Designing an antibody against an HTH_XRE domain

A small helical protein poses a mixed chemical problem. On this one, charged and polar side chains lie beside aromatic and aliphatic ones, so a binder must cover nonpolar surface while finding partners for the polar groups it buries.

The target is an HTH_XRE domain-containing protein from Propionibacteriaceae: MRLISPEALRQYMSFRHYSVRGLAARVGCSHSTIGFLIKGTRKNTKPEIACKIAEALDCPVDALFVAKVSHVSREVAA

The starting design is an antibody Fv: VH: QVQLVQSGAEVRKPGASVKVSCKASGDSFSDHIYSWVRQAPGQGLEWMGSILVRLGLPAYAQKFQGRVTITADESTSTAYMELSSLRSEDTAIYYCAREDNDIGSLTSWGKGTLVTVSS VL: DIQMTQSPSTLSASIGDRVTITCRASEGDFLDVAWYQQKPGKAPKLLIYKDSNLESGAPSRFSGSGSGTDFTLTISSLQPDDFATYYCQQSITYPSTFGGGTKLEIK

Folding the sequences together gives this model.
């Protein structure tokens, strides 16, 4: 899944009173994972991480992330 | 290139409220964060809060939590900051500024609105 | 909250000097620091964003560097137009915070 906006992630974290380390702990990921997302240096993340971030921030997943378009792929590994 | 036009200077008594407007012209209003930064006479810059317009989602500095309300009106492309329970220490120039996507910093600034609080 | 400690608070220098202003964050990882110039009676103007990127229209004599908690703004050869107060800002962790400012005066 791809982060729509590092800015939106920052606003939601502020609204829910999460630090980078606090959100990472709640999600069960490294703080670098959250850090790179909030800086915008990395926008793609695993769907499970995206869902856990949205759950921790008590917002819809689609407020923060968009699914990657898979129907454009001509190749699907089994 | 966005232009940010702020409302005019205000004079208030202690205990009153003030609401400052910031009209954006140019690019899409809804896709940006608008921030409010104040500067007391002879002092530095102080971030008060911001709003991500498309989500209607504000963030506030702890110092102003409970006294500041930041809003936006998409139909008029205008951001607002309202500060209540004014004190003499709130005398300052209040700036609005826009954060451009991918820059992450305040790229466009209004000219500021002087708010004077005196008894 | 992240405190941004900016030094020096006042700096006197001559035209042509290399000038360095520093900013230290009290804590934090993955900070992005911006630098602003403000002249008397004017709104601040963005010079540097994301530590080291020069804003469009800013003179090339300005550069930024730093990582972790220590950040610098450098003016390679001071010009008369550079008389101003300079502020650093971090925005990655809310609340966003500014340094206390550095007033740059020409001797």
């Amino acid at each position: 899944m791809r982060l729509i906006s590092p800015e939106a992630l920052r606003q939601y974290m502020s609204f829910r009173h999460y630090s980078v380390r606090g959100l990472a702990a709640r999600v069960g990921c490294s703080h670098s994972t959250i850090g790179f997302l909030i800086k915008g240096t990395r926008k793609n993340t695993k769907p499970e991480i995206a869902c856990k971030i949205a759950e921790a921030l008590d917002c819809p997943v689609d407020a923060l992330f968009v699914a990657k378009v898979s129907h454009v792929s001509r190749e699907v590994a089994a | 290139q966005v232009q940010l036009v702020q409302s005019g200077a205000e004079v208030r008594k202690p205990g009153a409220s003030v609401k400052v407007s910031c009209k954006a012209s140019g690019d899409s209003f809804s896709d940006h964060i608008y921030s409010w930064v104040r500067q007391a006479p002879g002092q530095g810059l102080e971030w008060m809060g911001s709003i991500l317009v498309r989500l209607g989602l504000p963030a506030y500095a702890q110092k102003f939590q409970g006294r500041v309300t930041i809003t936006a009106d998409e139909s008029t492309s205008t951001a607002y900051m309202e500060l209540s329970s004014l004190r003499s220490e709130d005398t300052a120039i209040y700036y609005c500024a826009r954060e451009d996507n991918d820059i992450g910093s305040l790229t466009s600034w209004g000219k500021g609105t002087l708010v004077t609080v005196s008894s | 909250d992240i405190q941004m400690t900016q030094s020096p608070s006042t700096l006197s220098a001559s035209i042509g000097d290399r000038v360095t202003i520093t900013c230290r964050a009290s804590e934090g990882d993955f900070l992005d620091v911006a630098w602003y110039q403000q002249k008397p009676g004017k709104a601040p103007k963005l010079l540097i964003y994301k530590d080291s990127n020069l804003e469009s229209g800013a003179p090339s004599r300005f550069s930024g560097s730093g990582s972790g908690t220590d950040f610098t703004l450098t003016i390679s050869s001071l010009q008369p137009d550079d008389f101003a107060t300079y502020y650093c800002q971090q925005s990655i962790t809310y609340p966003s915070t500014f340094g206390g400012g550095t007033k740059l005066e020409i001797k």

Every structure and binding effect here is computed, and however believable, none is measured. Numbering is sequential along each chain. Antibody residues are marked heavy or light, and all others belong to the target. Each variant is compared with the baseline, the best design so far, and its substitutions are kept only if it becomes the new baseline.

Problem: Heavy L57, in CDR-H2, packs against Q11, Y12 and F15, and its backbone hydrogen-bonds to Q11. What does heavy L57N do?

Solution: Predicted affinity decreases sharply, and no reliable binding geometry emerges. Asparagine is close to leucine in size but polar, so it probably suits this aromatic patch poorly.

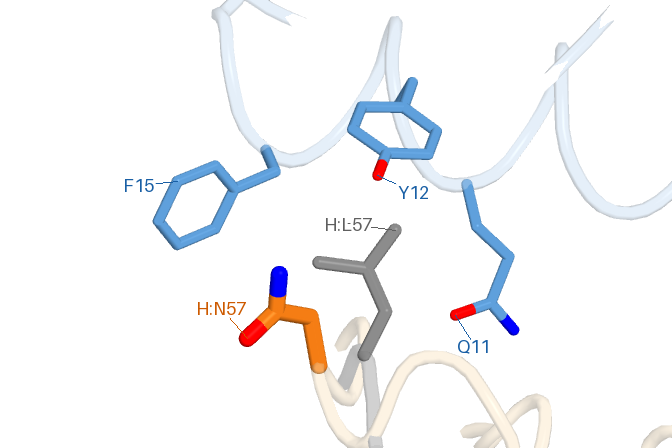
Heavy L57N beside Q11, Y12 and F15, with the old side chain gray, the new one orange and target residues blue. These views use one predicted model apiece and draw its polar contacts as dashes; the discussion ignores those that don't recur across predictions.

Problem: Light L31 and light K50 only graze K39. What happens when light L31E and light K50Q accompany heavy L57T, at the Q11, Y12 and F15 patch?

Solution: There is a large decrease in predicted affinity, and the complex is uncertain. Losing the leucine is a plausible cause, though the three effects cannot be separated.

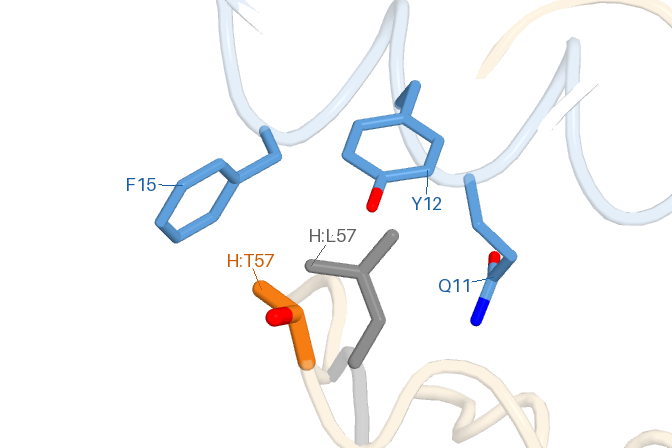
Heavy L57T near Q11, Y12 and F15, overlaid on the baseline pose.

Problem: Heavy I51 brushes Q11, heavy R54 brushes I4, S5 and A8, and heavy A59 brushes Q11 and S14. How does the combination of heavy I51V, R54L and A59W fare?

Solution: Predicted affinity decreases steeply, leaving no dependable pose. Tryptophan may be too bulky for alanine's place, but it is not tested alone.

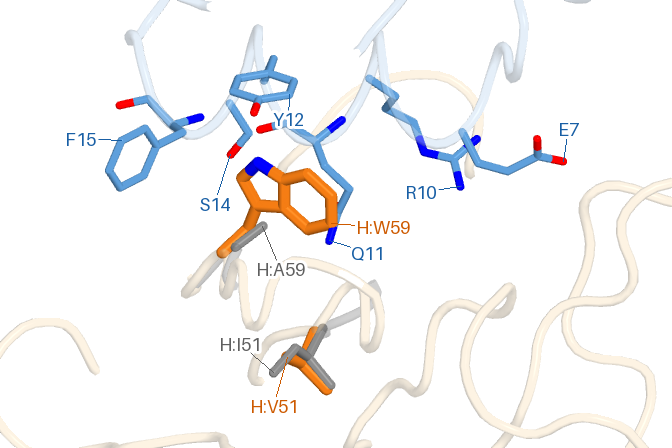
Heavy A59W and I51V near R10, Q11, S14 and F15, overlaid on the baseline pose.

Problem: Light D29, in CDR-L1, forms a salt bridge with R21 and a hydrogen bond to H31. What follows from light D29E?

Solution: Predicted affinity is essentially unchanged, so the baseline stands. The longer acid keeps both interactions, suggesting some leeway in reach. Elsewhere, heavy I33 leaves Q11 and light D32 loses its salt bridge with K39.

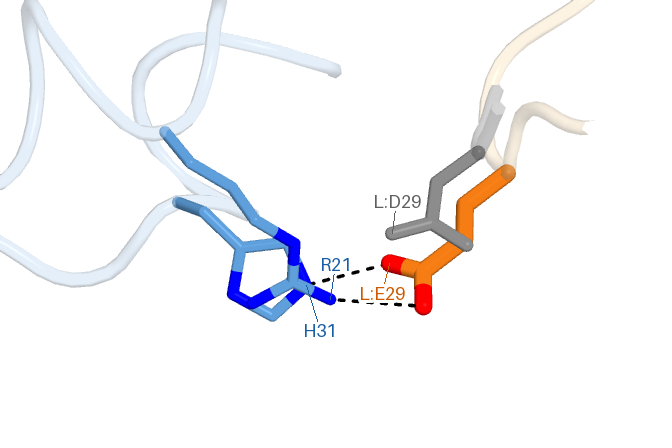
Light D29E with R21 and H31.

Problem: Heavy L52 rests against the helical residues A8 and Q11. What is the effect of heavy L52V?

Solution: Predicted affinity decreases greatly, with no trustworthy pose. Valine is also nonpolar, but is shorter and branches next to the backbone, so it may not reach the helix.

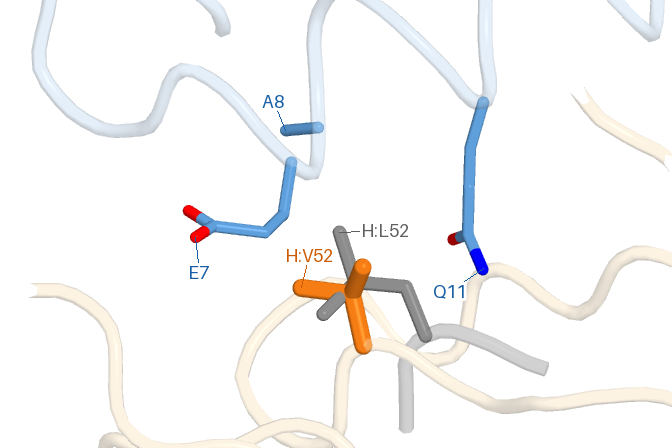
Heavy L52V with E7, A8 and Q11.

Problem: Light I92, in CDR-L3, packs against I38 and K39. What if light I92L joins light D29N, at the R21 salt bridge, and heavy L57N, at the aromatic patch?

Solution: A large decrease in predicted affinity results, and the binder's placement is unresolved. Heavy L57N does this by itself, so little is learned about the light substitutions.

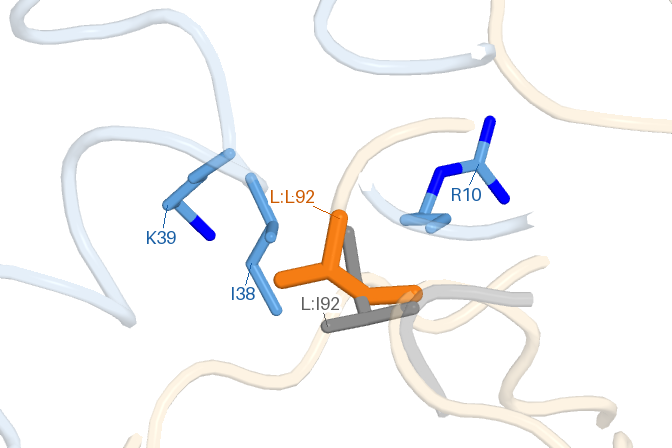
Light I92L with R10, I38 and K39.

Problem: Heavy L52 covers A8 and Q11, heavy A59 skims Q11 and S14, and heavy D100 skims E7. What do heavy L52I, A59L and D100S do together?

Solution: Predicted affinity decreases sharply, without a credible complex. Isoleucine shares valine's early branch, which could be the difficulty, although the other substitutions may contribute.

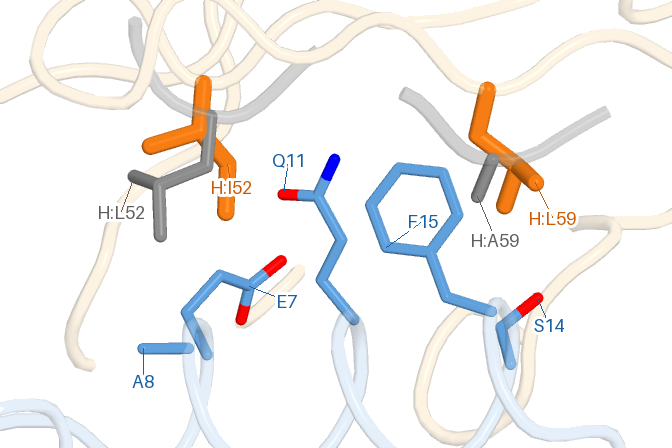
Heavy L52I and A59L with E7, A8, Q11, S14 and F15.

Problem: How does heavy L52F compare with the leucine lying against A8 and Q11?

Solution: Predicted affinity stays about level, and leucine is retained. The ring keeps both contacts and adds E7, while heavy L55 picks up A8. The position seems to accept nonpolar side chains that branch farther out, with no reward for extra bulk.

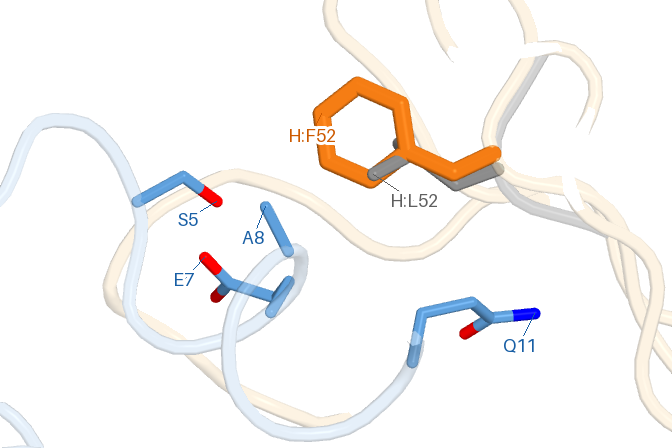
Heavy L52F with S5, E7, A8 and Q11.

Problem: Heavy S50 hydrogen-bonds to Q11, heavy L55 packs against Y12, and light D29 pairs with R21 and H31. What comes of heavy S50G, heavy L55F and light D29E?

Solution: Predicted affinity decreases. Glycine only grazes F15, phenylalanine packs against Y12 and A63, and glutamate keeps its partners. Q11 loses its hydrogen bonds to heavy S50, heavy L57 and light Y94, along with packing from heavy L52. Since light D29E alone is neutral, the heavy substitutions probably disturb this network.

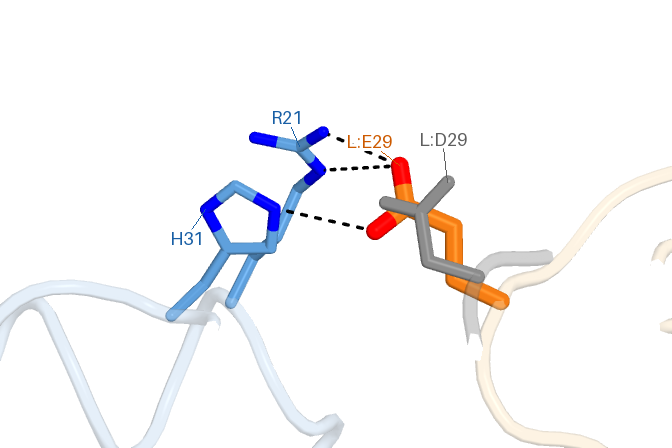
Light D29E beside R21 and H31.

Problem: What does heavy L57E do in place of the leucine contacting Q11, Y12 and F15?

Solution: The acid decreases predicted affinity. It packs only against F15, and Q11 loses its hydrogen bonds to this backbone and to heavy S50, plus its contact with heavy I33. Leucine's nonpolar packing seems to hold the loop where those bonds can form.

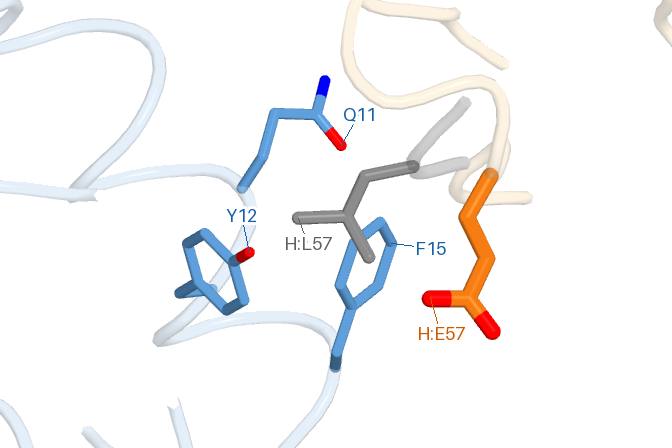
Heavy L57E with Q11, Y12 and F15.

Problem: Heavy L55 lies against Y12. What is the result of heavy L55S?

Solution: Predicted affinity decreases. Serine makes no lasting target contact, and Q11 again loses heavy I33 and its hydrogen bonds to heavy S50 and L57. Covering Y12 probably steadies the neighboring interactions.

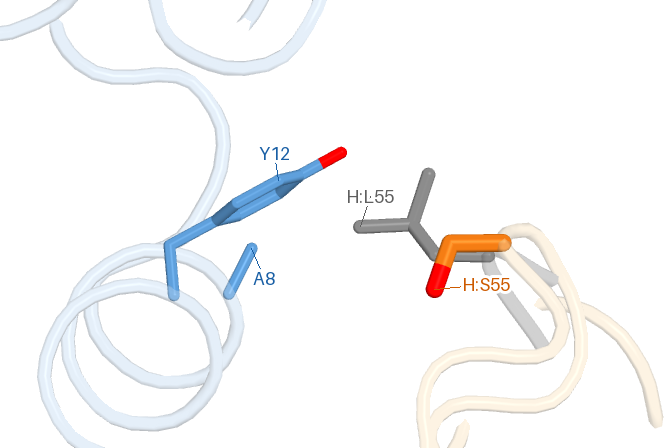
Heavy L55S with A8 and Y12.

Problem: Light F30 packs against H31, S32, G35, F36 and K39, light K50 grazes K39, and light I92 contacts I38 and K39. How do light F30Y, K50Y and I92W fare together?

Solution: Predicted affinity decreases greatly, and no convincing pose is found. Three enlarged side chains may crowd the surface around K39, but none can be singled out.

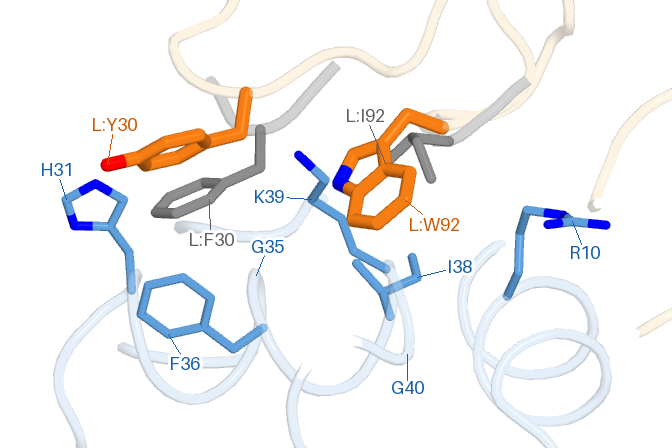
Light F30Y and I92W near G35, F36, I38 and K39, overlaid on the baseline pose.

Problem: Light D32 packs against K39 and forms a salt bridge with it, light I92 contacts I38 and K39, and heavy L57 covers Q11, Y12 and F15. What about light D32L, light I92P and heavy L57R?

Solution: Together they decrease predicted affinity. Leucine touches K39 without pairing its charge, and proline packs against R10 and I38. Arginine retains only F15 and sits near the like charge of R16, while heavy S50 loses its bond to Q11. Any of these changes could contribute.

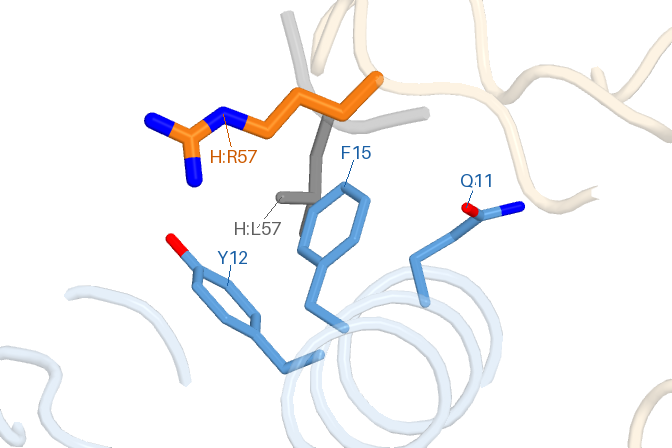
Heavy L57R with Q11, Y12 and F15.

Problem: Light F30 lies along H31, S32, G35, F36 and K39. What does light F30Y do alone?

Solution: Predicted affinity increases, and this variant becomes the baseline. Tyrosine packs against V20, G35 and F36. Heavy R54 gains a hydrogen bond to S5, heavy L55 reaches A8, and heavy I103 reaches P6. Salt bridges are lost between heavy D102 and K43, light D29 and R21, and light D32 and K39. The binder may settle into a better fit, though the contacts show no direct role for the hydroxyl.

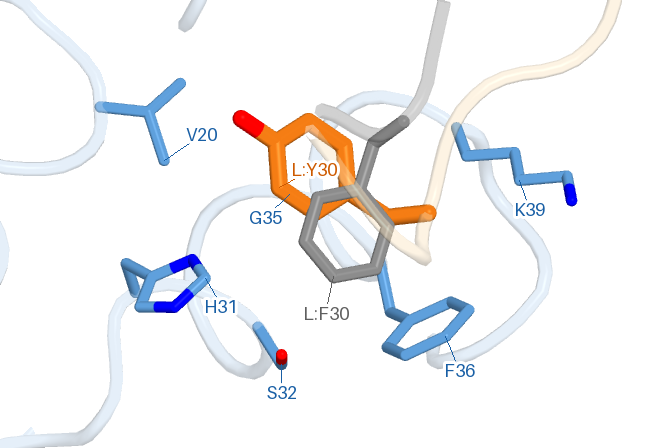
Light F30Y with V20, H31, S32, G35, F36 and K39.

Problem: Light Y30 now packs against V20, G35 and F36. What follows from light Y30D?

Solution: Predicted affinity decreases steeply. Aspartate packs against K39 and forms a salt bridge with it. The bridges from light D32 and heavy D102 return, and the latter's backbone bonds to E7, but the recent gains at S5, P6 and A8 vanish. Exposed charge pairs, which compete with water, apparently cannot replace the ring's packing.

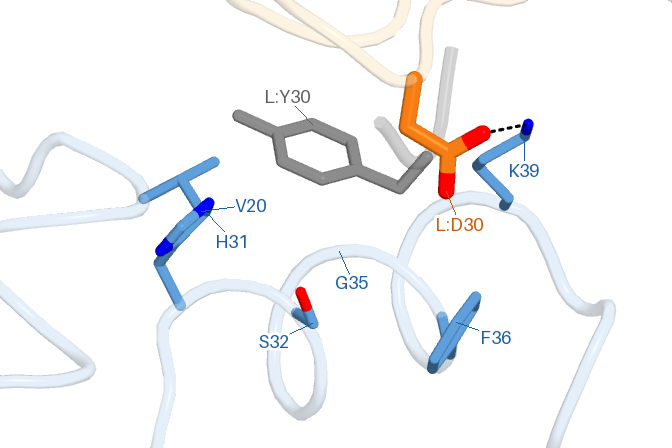
Light Y30D with V20, G35, F36 and K39.

Problem: Heavy S50 hydrogen-bonds to Q11, heavy I51 brushes it, and the backbone of light S91 bonds to R10. What do heavy S50L, heavy I51M and light S91L do?

Solution: The decrease in predicted affinity is large, with no reliable pose. Replacing heavy S50 removes a hydroxyl and adds bulk beside Q11, a plausible but unisolated cause.

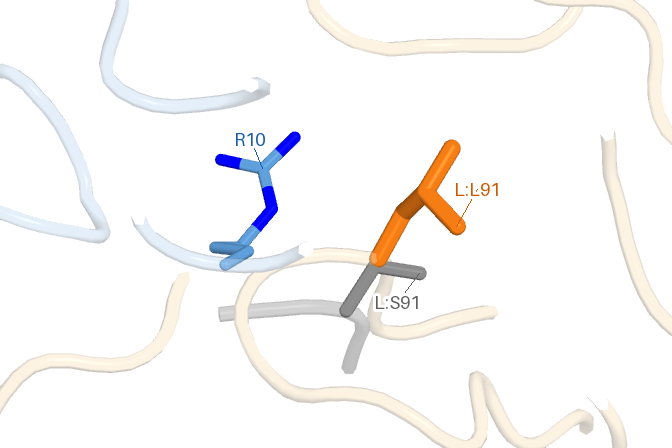
Light S91L with R10.

Problem: Light G28 has no lasting target contact, light S91 bonds to R10 through its backbone, and light Y94 packs against and hydrogen-bonds to R10 and Q11. What happens with light G28S, S91M and Y94G?

Solution: Predicted affinity increases, and all three enter the baseline. The backbone of light S28 bonds to R21, while light M91 only grazes R10. Light G94 uses its backbone to bond to S14 and to the backbone of Y18. Heavy A59 now packs against S14, heavy N101 against E7, and the heavy Y60 backbone bonds to H17. Heavy I33, L55 and I103 lose E7, A8 and P6, respectively. Removing the ring may let CDR-L3 approach the target's loop, but credit belongs to the set.

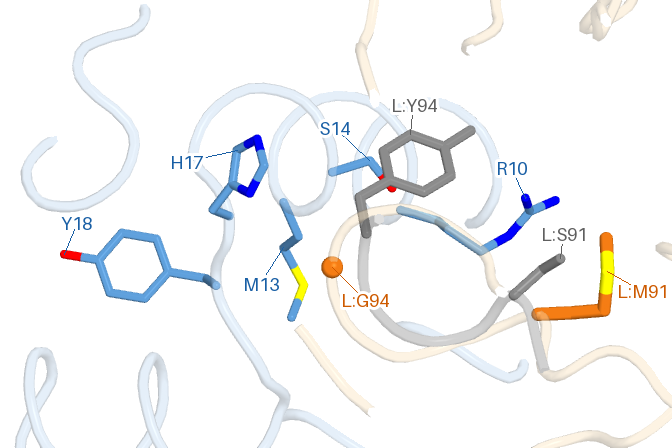
Light Y94G and S91M with R10, S14, H17 and Y18, the earlier binder overlaid on the variant's pose.

Problem: Light E27 has no stable contact and light L31 grazes K39. Light D29 now packs against S19 and V20, bonds to the V20 and R21 backbone, and forms a salt bridge with R21. What do light E27Y, D29E and L31E do?

Solution: Predicted affinity decreases. Light Y27 finds no partner and light E31 still only grazes K39. Light E29 keeps the polar interactions, with its packing shifting from S19 to R21. Light Y30 gains a bond to H31 and packing against K39, while light D1 loses its bond to H17. These modest changes do not clearly explain the result.

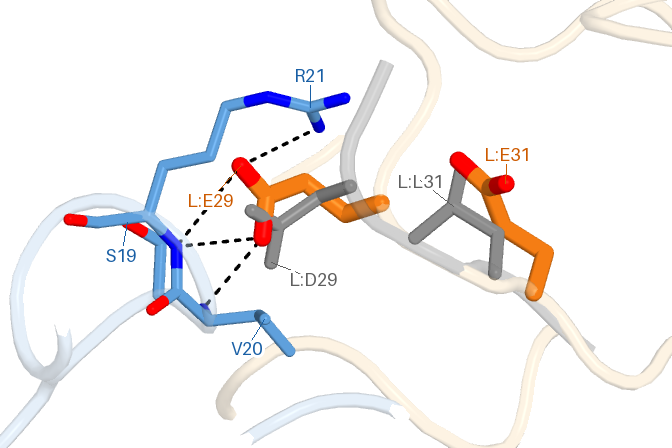
Light D29E and L31E, with S19, V20 and R21.

The best design carries light G28S, F30Y, S91M and Y94G: VH: QVQLVQSGAEVRKPGASVKVSCKASGDSFSDHIYSWVRQAPGQGLEWMGSILVRLGLPAYAQKFQGRVTITADESTSTAYMELSSLRSEDTAIYYCAREDNDIGSLTSWGKGTLVTVSS VL: DIQMTQSPSTLSASIGDRVTITCRASESDYLDVAWYQQKPGKAPKLLIYKDSNLESGAPSRFSGSGSGTDFTLTISSLQPDDFATYYCQQMITGPSTFGGGTKLEIK

Its predicted affinity is far higher than that of the start, and its modelled interface is moderately confident.

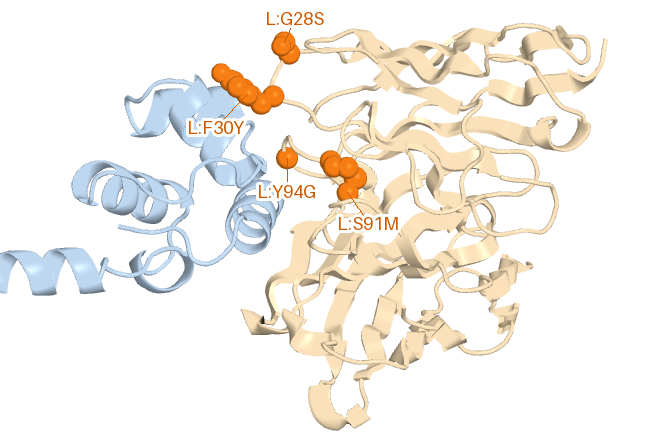
The final complex, with the target pale blue, the binder pale orange and side chains that differ from the start as orange spheres.

The predictions favor nonpolar cover for the helix bearing A8, Q11, Y12 and F15: leucine at heavy 55 and 57, and leucine or phenylalanine at heavy 52. These appear to support the hydrogen bonds to Q11 from heavy S50 and the heavy L57 backbone. On the light chain, they favor tyrosine at 30, against V20 and the helix bearing G35, and glycine at 94, alongside light S28 and M91, with backbone bonds to S14, Y18 and R21. Acids at heavy 99, light 29 and light 32 pair with R10, R21 and K39 in the final model, though their individual worth is not established.

The predictions argue against polar or charged replacements for heavy L55 and L57, valine at heavy 52, trading the ring at light 30 for a salt bridge and, less certainly, replacing heavy S50 or enlarging several side chains around K39 at once.